Engineer: The target is bacterial diadenosine tetraphosphate (Ap4A) hydrolase: MRKGHLLIVPKQHYATYFDIPGPTKQAMDTLLAEGKALLDQTYQPAGYNIGINVGAAAGQTVMHAHVHLIPRYTGDVPDPRGGVRKLIPAAVKRLLK

The starting minibinder is: QNYADYYKAEVERGLGDVLIFIIKNDESVVDLVFVYDPDNNTFRLFAFTEDGHIYLFRYDFNTDEFSEPEEITEEEYYLLQ

Computed backbone of the complex, before any changes:
């Protein structure tokens, strides 16, 4: 895990991201932008992944909705190409070529 | 070692408050697992270190407080998740 991983979490309980009311989602988007600005100033990351797991099939193990903001740094993995597409094994094989 | 720092932010629009949790300055942490406890409206944050230690933080959404971190065993982790 790299420095500065953020979680953006509503205080009220919603099981999944899709259960979150619109106004709360707007607030979470505002905080996501503010979190990025904080990370830019603190760690100067080279990039970011934003991720949400919805349902067990997608790897959600915490049944309280949250958004991951993951700062990325040059060289933190050998080959970063494809990003979130690497969740799908066929895409990983294609990218490795 | 401080395994978690966080920022609280409140939303003035709409129905809910939102928080940001940040994990700062600990290159020894290799995994984070989060568990919601609906009975207490609390969040259990498990931090796994490179050398095999597990630290538990509890966040109480009603009081906006983190507990003191505590080291737990792997057996305790499986009972609490």
């Amino acid at each position: 895990m790299r420095k500065g991983h953020l979680l953006i979490v509503p205080k009220q309980h919603y099981a999944t991201y899709f259960d979150i009311p619109g106004p709360t989602k707007q607030a979470m988007d505002t905080l996501l932008a503010e979190g990025k600005a904080l990370l830019d100033q603190t760690y100067q990351p080279a990039g970011y992944n934003i991720g949400i797991n919805v349902g067990a099939a997608a790897g959600q193990t915490v049944m309280h909705a949250h958004v991951h903001l993951i700062p990325r740094y040059t060289g933190d993995v050998p080959d970063p190409r494809g990003g979130v597409r690497k969740l799908i094994p066929a895409a990983v094989k294609r990218l490795l070529k | 070692q401080n395994y978690a720092d966080y920022y609280k932010a409140e939303v003035e629009r709409g129905l809910g408050d939102v928080l940001i949790f940040i994990i700062k300055n600990d290159e020894s942490v290799v995994d984070l697992v989060f568990v919601y406890d609906p009975d207490n409206n609390t969040f259990r944050l498990f931090a796994f270190t490179e050398d095999g230690h597990i630290y538990l933080f509890r966040y109480d959404f009603n009081t906006d407080e983190f507990s003191e971190p505590e080291e737990i065993t792997e057996e305790e982790y499986y009972l609490l998740q």

Analyst: Every structure and binding outcome here is a computational prediction, not a measurement.

Engineer: Give a verdict on p.Val33Asp/p.Phe61Leu in the binder: tighter, looser, or the same binding?

Analyst: Much tighter, by prediction. The starting binder cannot be placed reliably on the target, but this variant can. Its loop residue Leu61 rests against target Lys11, while Asp33, in its third strand, grazes target Thr61 and Val62. Neither replacement can be credited alone. Both carry forward in the reference, the design that each new trial modifies and is compared with.

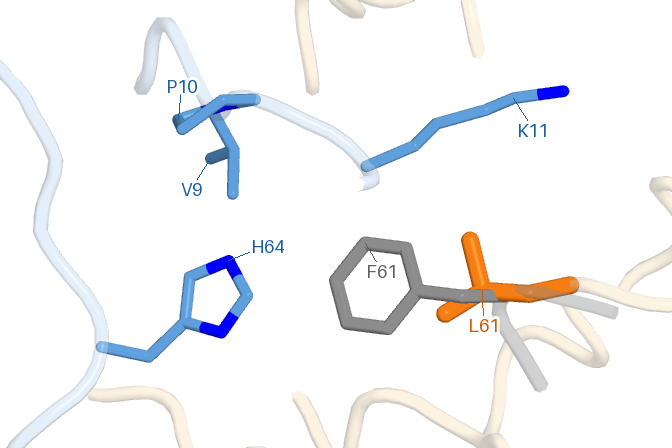
Binder p.Phe61Leu is shown with the old side chain in gray, the new in orange, and target Val9, Pro10, Lys11 and His64 in blue. The close-ups each come from a single predicted structure, whose polar contacts are dashed; a bond that most other predictions lack is treated as absent in the text.

Engineer: Would p.Phe34His/p.Phe43Lys make the binder better?

Analyst: Probably not; it looks far worse. In the reference, binder Phe34 covers target Leu7, Val9, Val62, His64 and His66, and binder Phe43 meets target Val9 and His64. The variant has no dependable placement, perhaps because polar side chains suit this largely nonpolar patch poorly.

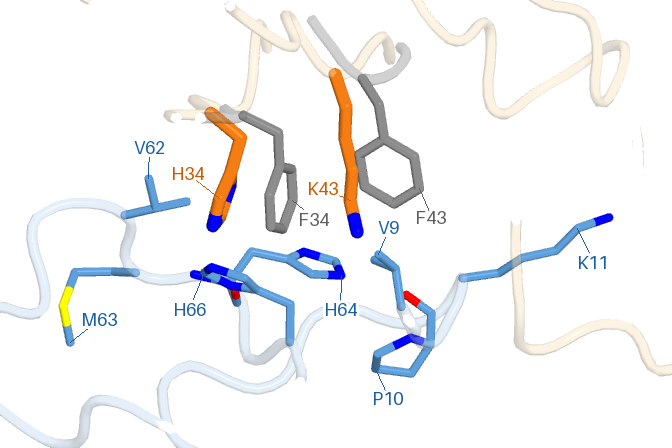
Binder p.Phe34His/p.Phe43Lys is overlaid on the reference pose near target Val9, Val62, His64 and His66.

Engineer: Does p.Ser28Gly help or hurt?

Analyst: It is predicted to help, and it joins the reference. Neither residue in this binder loop keeps a steady contact with the target, so contacts do not explain the gain. Glycine may let the loop turn more comfortably.

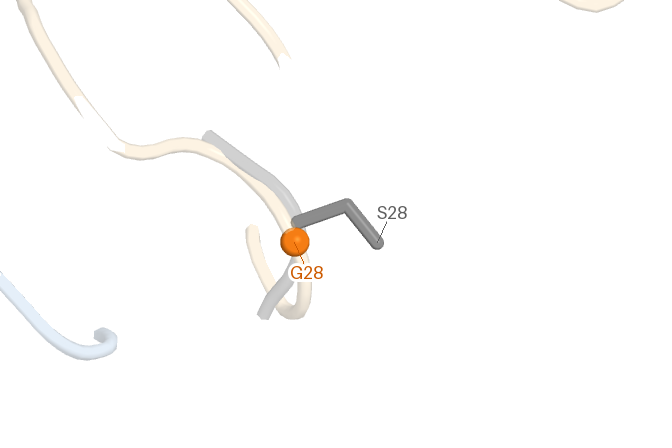
Binder p.Ser28Gly is shown with no target residue close enough to draw.

Engineer: Choose one label for p.Asp17Tyr: beneficial, detrimental, or neutral.

Analyst: Strongly detrimental, as modelled. This binder loop position keeps its backbone hydrogen bond with target Lys11, and the new ring leans on that lysine. Elsewhere, binder Tyr7, Glu10 and Val11 gain contacts, but binder Glu12 leaves target Leu38, and binder Arg13 stops lying against target Leu31 and Glu34. That rearrangement may cost more than it brings.

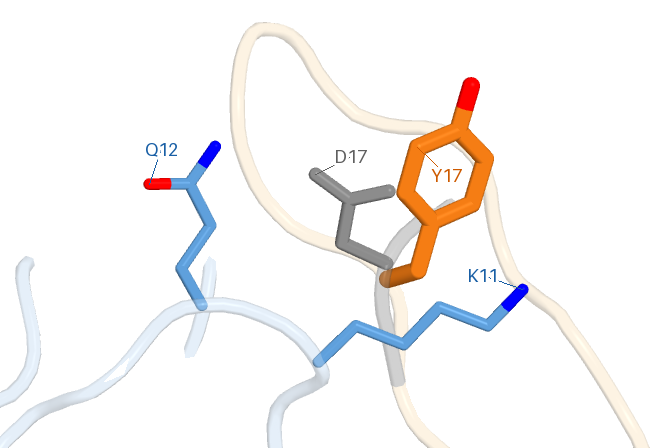
Binder p.Asp17Tyr is shown beside target Lys11 and Gln12.

Engineer: Would you expect p.Asp31Pro to help this binder engage the target?

Analyst: No, it is expected to hinder engagement greatly. Binder Asp31 only brushes target Met1, and proline brushes target Met1 and Arg2. Proline lacks a backbone amide hydrogen and may distort the binder's third strand. Among other shifts, binder Ile22 and Asp26 lose their packing against target Leu6 and Lys3, respectively.

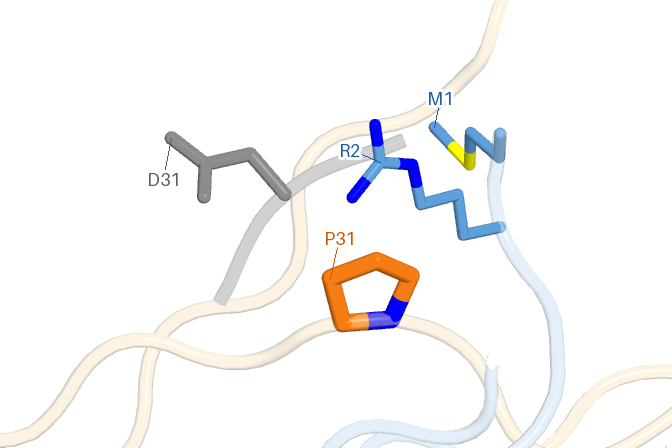
Binder p.Asp31Pro is shown near target Met1 and Arg2, with the old binder overlaid on the new pose.

Engineer: What is the verdict on p.Phe34Leu: tighter, looser, or the same?

Analyst: Much tighter in the prediction, and this becomes the reference. From the binder's third strand, Leu34 keeps the contacts with target Leu7, Val9 and His66 while giving up those with Val62 and His64. A smaller side chain that is still hydrophobic seems to fit better, even though it touches less.

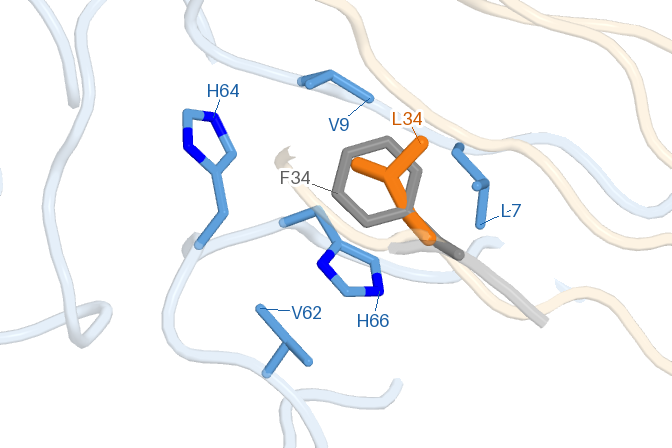
Binder p.Phe34Leu is shown among target Leu7, Val9, Val62, His64 and His66.

Engineer: Would p.Gly14Leu/p.Asp26Glu improve the binder?

Analyst: Probably not; it looks far worse. Binder position 14, in the first strand, only skims target Leu31 either way. Binder Glu26 keeps its loop's contacts with target Lys3 and Gly4 and adds a hydrogen bond to target Tyr43. However, binder Arg13 loses its packing against target Glu34, and binder Glu50 loses its salt bridge to target Arg2. Either replacement could be responsible.

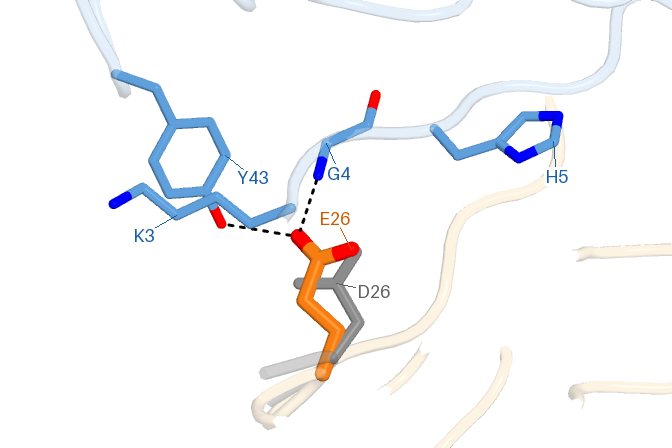
Binder p.Asp26Glu is shown near target Lys3, Gly4, His5 and Tyr43.

Engineer: Does p.Val18Ala/p.Phe21Ser help or hurt?

Analyst: It is predicted to hurt badly. Both positions lie in the binder's second strand. Val18 nestles among target Pro10, Ala27, Met28 and Leu31, whereas alanine reaches only Met28. Binder Ser21 keeps the backbone bond to target Leu7 but loses the ring's contact with target Val9. Strand pairing apparently needs hydrophobic side chains to support it.

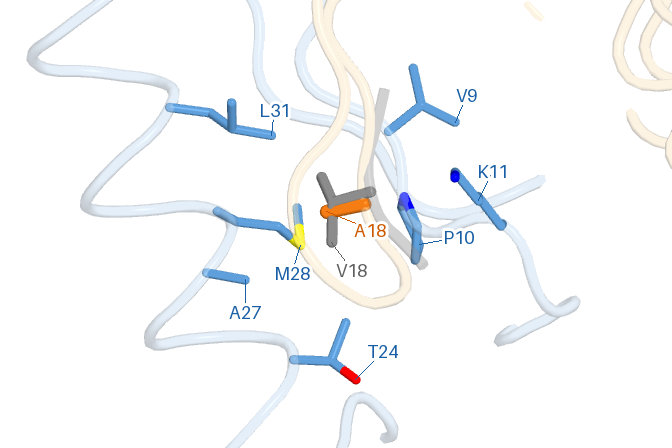
Binder p.Val18Ala is shown among target Pro10, Ala27, Met28 and Leu31.

Engineer: Is p.Ile20Phe/p.Tyr36Thr beneficial, detrimental, or neutral?

Analyst: Highly detrimental, by prediction. In the binder's second strand, Phe20 keeps target Leu6 and Leu31 and adds Ile8 and Gly35. In its third strand, Thr36 keeps target His64 but loses His13. The salt bridge to target Arg2 also goes. Crowding by the new ring or loss of the old one could be the cause.

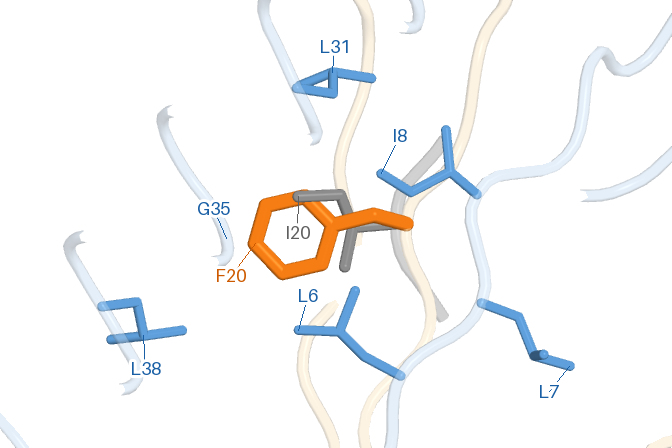
Binder p.Ile20Phe is shown among target Leu6, Ile8, Leu31 and Gly35.

Engineer: Would you expect p.Phe21Leu/p.Leu32Met to aid engagement?

Analyst: No, it is expected to hinder it. Binder Leu21 still meets target Leu7 and Val9, and binder Met32, in the third strand, still lies against target His5 and Leu7. The losses appear elsewhere: binder Leu34 leaves target Val9, and the bridge to target Arg2 breaks. The altered shapes may disturb neighboring contacts.

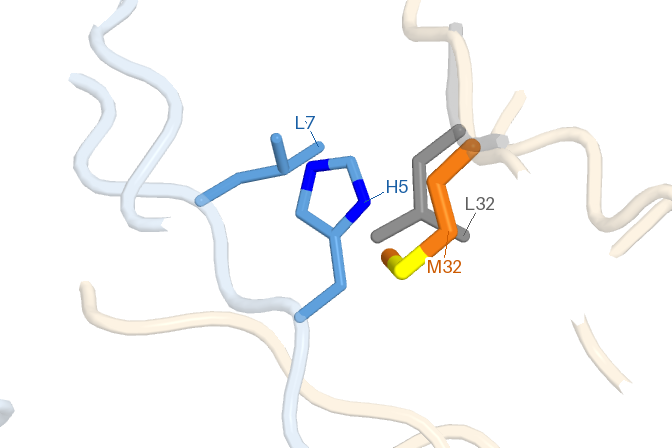
Binder p.Leu32Met is shown beside target His5 and Leu7.

Engineer: Give a verdict on p.Leu15Asn/p.Leu32Phe: tighter, looser, or the same?

Analyst: Far looser, as modelled. Leu15, in the binder's first strand, sits against the target helix at Ala27, Thr30 and Leu31, while asparagine scarcely reaches Ala27. Binder Arg13 also loses its hold on that helix. Binder Phe32 retains target His5 and Leu7, so the lost helix contacts are a plausible cause, though the ring may contribute.

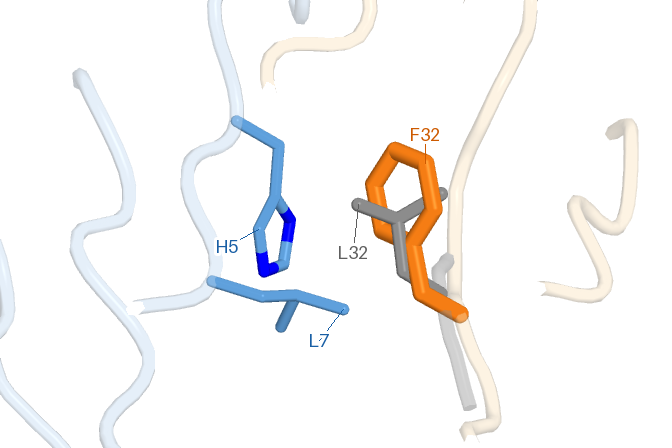
Binder p.Leu32Phe is shown beside target His5 and Leu7.

Engineer: Would p.Leu32Glu make the binder better?

Analyst: Probably not; it looks worse. Binder Glu32 stays against target His5 but loses target Leu7. With no second replacement involved, this suggests that leucine's nonpolar contact there is useful.

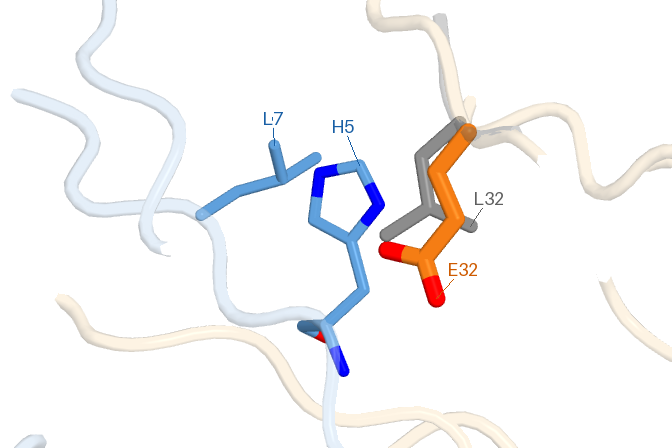
Binder p.Leu32Glu is shown beside target His5 and Leu7.

Engineer: Does p.Leu32Val/p.Gln81Asn help or hurt?

Analyst: It hurts considerably in the prediction. Binder Val32 retains target His5 and Leu7, and Asn81, at the binder's end, retains the hydrogen bond to target Thr61. The bridge to target Arg2 is lost, but the shortened residues' own contacts do not explain the drop.

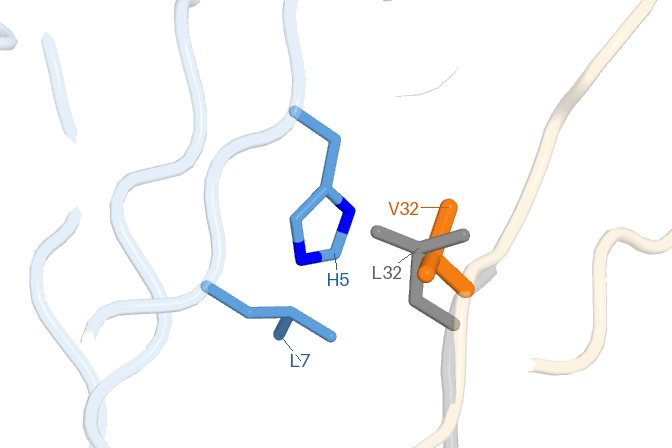
Binder p.Leu32Val is shown beside target His5 and Leu7.

Engineer: Choose a label for p.Arg13Met/p.Phe43Arg: beneficial, detrimental, or neutral.

Analyst: Strongly detrimental, as computed. In the binder's first strand, Met13 keeps target Leu31 and Glu34 and adds Leu38, but cannot form arginine's salt bridge with Glu34. In its fourth strand, Arg43 keeps target His64 but trades packing against target Val9 and Lys11 for a hydrogen bond to that lysine's backbone. The bridge to target Arg2 disappears too. Lost charge pairing and lost hydrophobic cover may both matter.

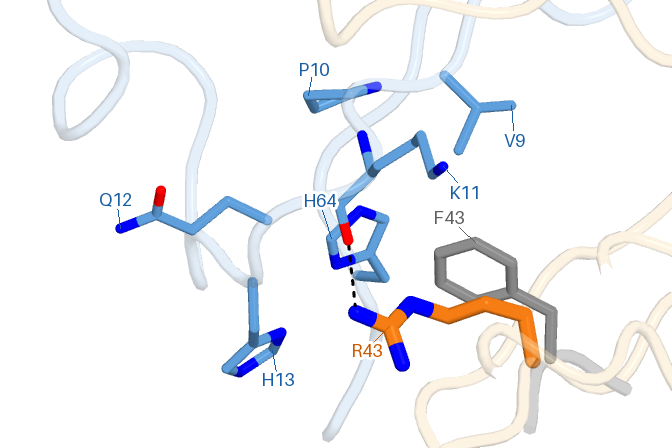
Binder p.Phe43Arg is shown near target Val9, Lys11 and His64.

Engineer: Would you expect p.Phe21Tyr to help the binder engage?

Analyst: No, it is predicted to hinder engagement severely. Binder Tyr21 keeps the backbone bond to target Leu7 and the contact with target Val9, while the bridge to target Arg2 is lost. The added hydroxyl may be hard to accommodate in nonpolar surroundings, though the contacts do not establish that.

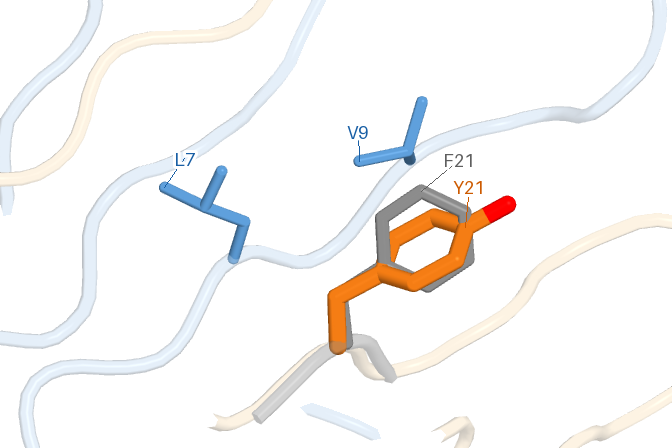
Binder p.Phe21Tyr is shown beside target Leu7 and Val9.

Engineer: Is binding tighter, looser, or the same with p.Asp31Leu?

Analyst: Much looser, by prediction. Either side chain only grazes target His5, so contacts offer no explanation. Since proline also fares poorly here, aspartate may support the binder's own local structure.

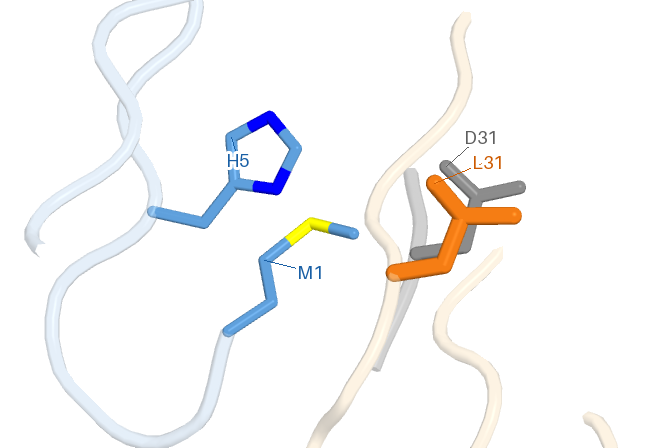
Binder p.Asp31Leu is shown near target Met1 and His5.

Engineer: Would p.Leu32Lys/p.Leu45Ser make the binder better?

Analyst: Probably not; it looks far worse. In the reference, binder Leu32 covers target His5 and Leu7, and Leu45, in the binder's fourth strand, lightly touches that same Leu7. The variant cannot be positioned with confidence. Removing both leucines may undermine this hydrophobic patch or the binder's fold.

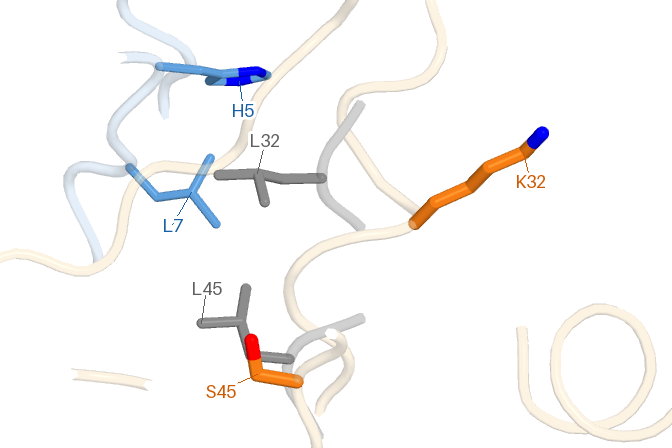
Binder p.Leu32Lys/p.Leu45Ser is overlaid on the reference pose beside target His5 and Leu7.

Engineer: Which design comes out best overall?

Analyst: The reference carrying p.Ser28Gly/p.Val33Asp/p.Phe34Leu/p.Phe61Leu is predicted to be far better than the start, with a confidently modelled interface. Its sequence is: QNYADYYKAEVERGLGDVLIFIIKNDEGVVDLDLVYDPDNNTFRLFAFTEDGHIYLFRYDLNTDEFSEPEEITEEEYYLLQ

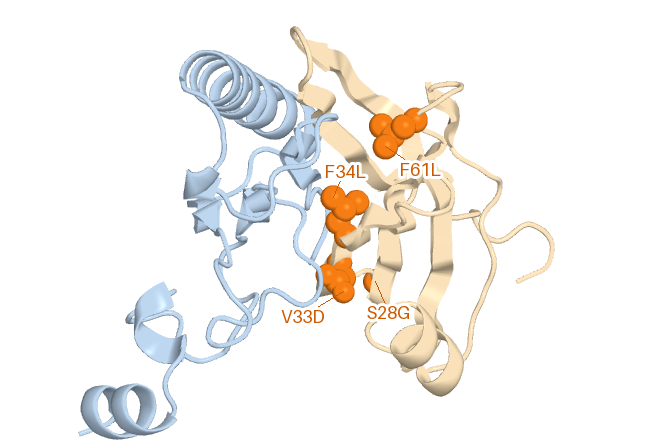
The whole final complex is shown with the target in pale blue, the binder in pale orange, and side chains that differ from the start as orange spheres.

Engineer: What does this target want from a binder?

Analyst: The predictions favor strand pairing surrounded by well-fitted hydrophobic side chains. Binder Asp17, Leu19 and Phe21 form backbone hydrogen bonds with target Lys11, Val9 and Leu7, respectively. Binder Leu15, Val18 and Ile20 cover the target helix around Leu31. Binder Phe21, Leu32, Leu34 and Phe43 cover the patch around target Leu7 and Val9, with binder Tyr36 against target His13 and His64. Single replacements in the binder favor leucine over phenylalanine at 34, phenylalanine over tyrosine at 21, and leucine over glutamate at 32.

Around that core, the favored design pairs binder Arg13, Glu50 and Asp64 with target Glu34, Arg2 and Lys11, respectively. The Arg2 bridge vanishes in many poorer variants, though no trial isolates its value. The binder also does better with Gly28, and with Asp33 and Leu61 taken together.

The predictions argue against tyrosine at binder position 17 and proline or leucine at 31. Mostly through paired replacements, they also discourage putting polar, charged or very small side chains in the hydrophobic contact positions. They favor a close fit over simply touching more of the target.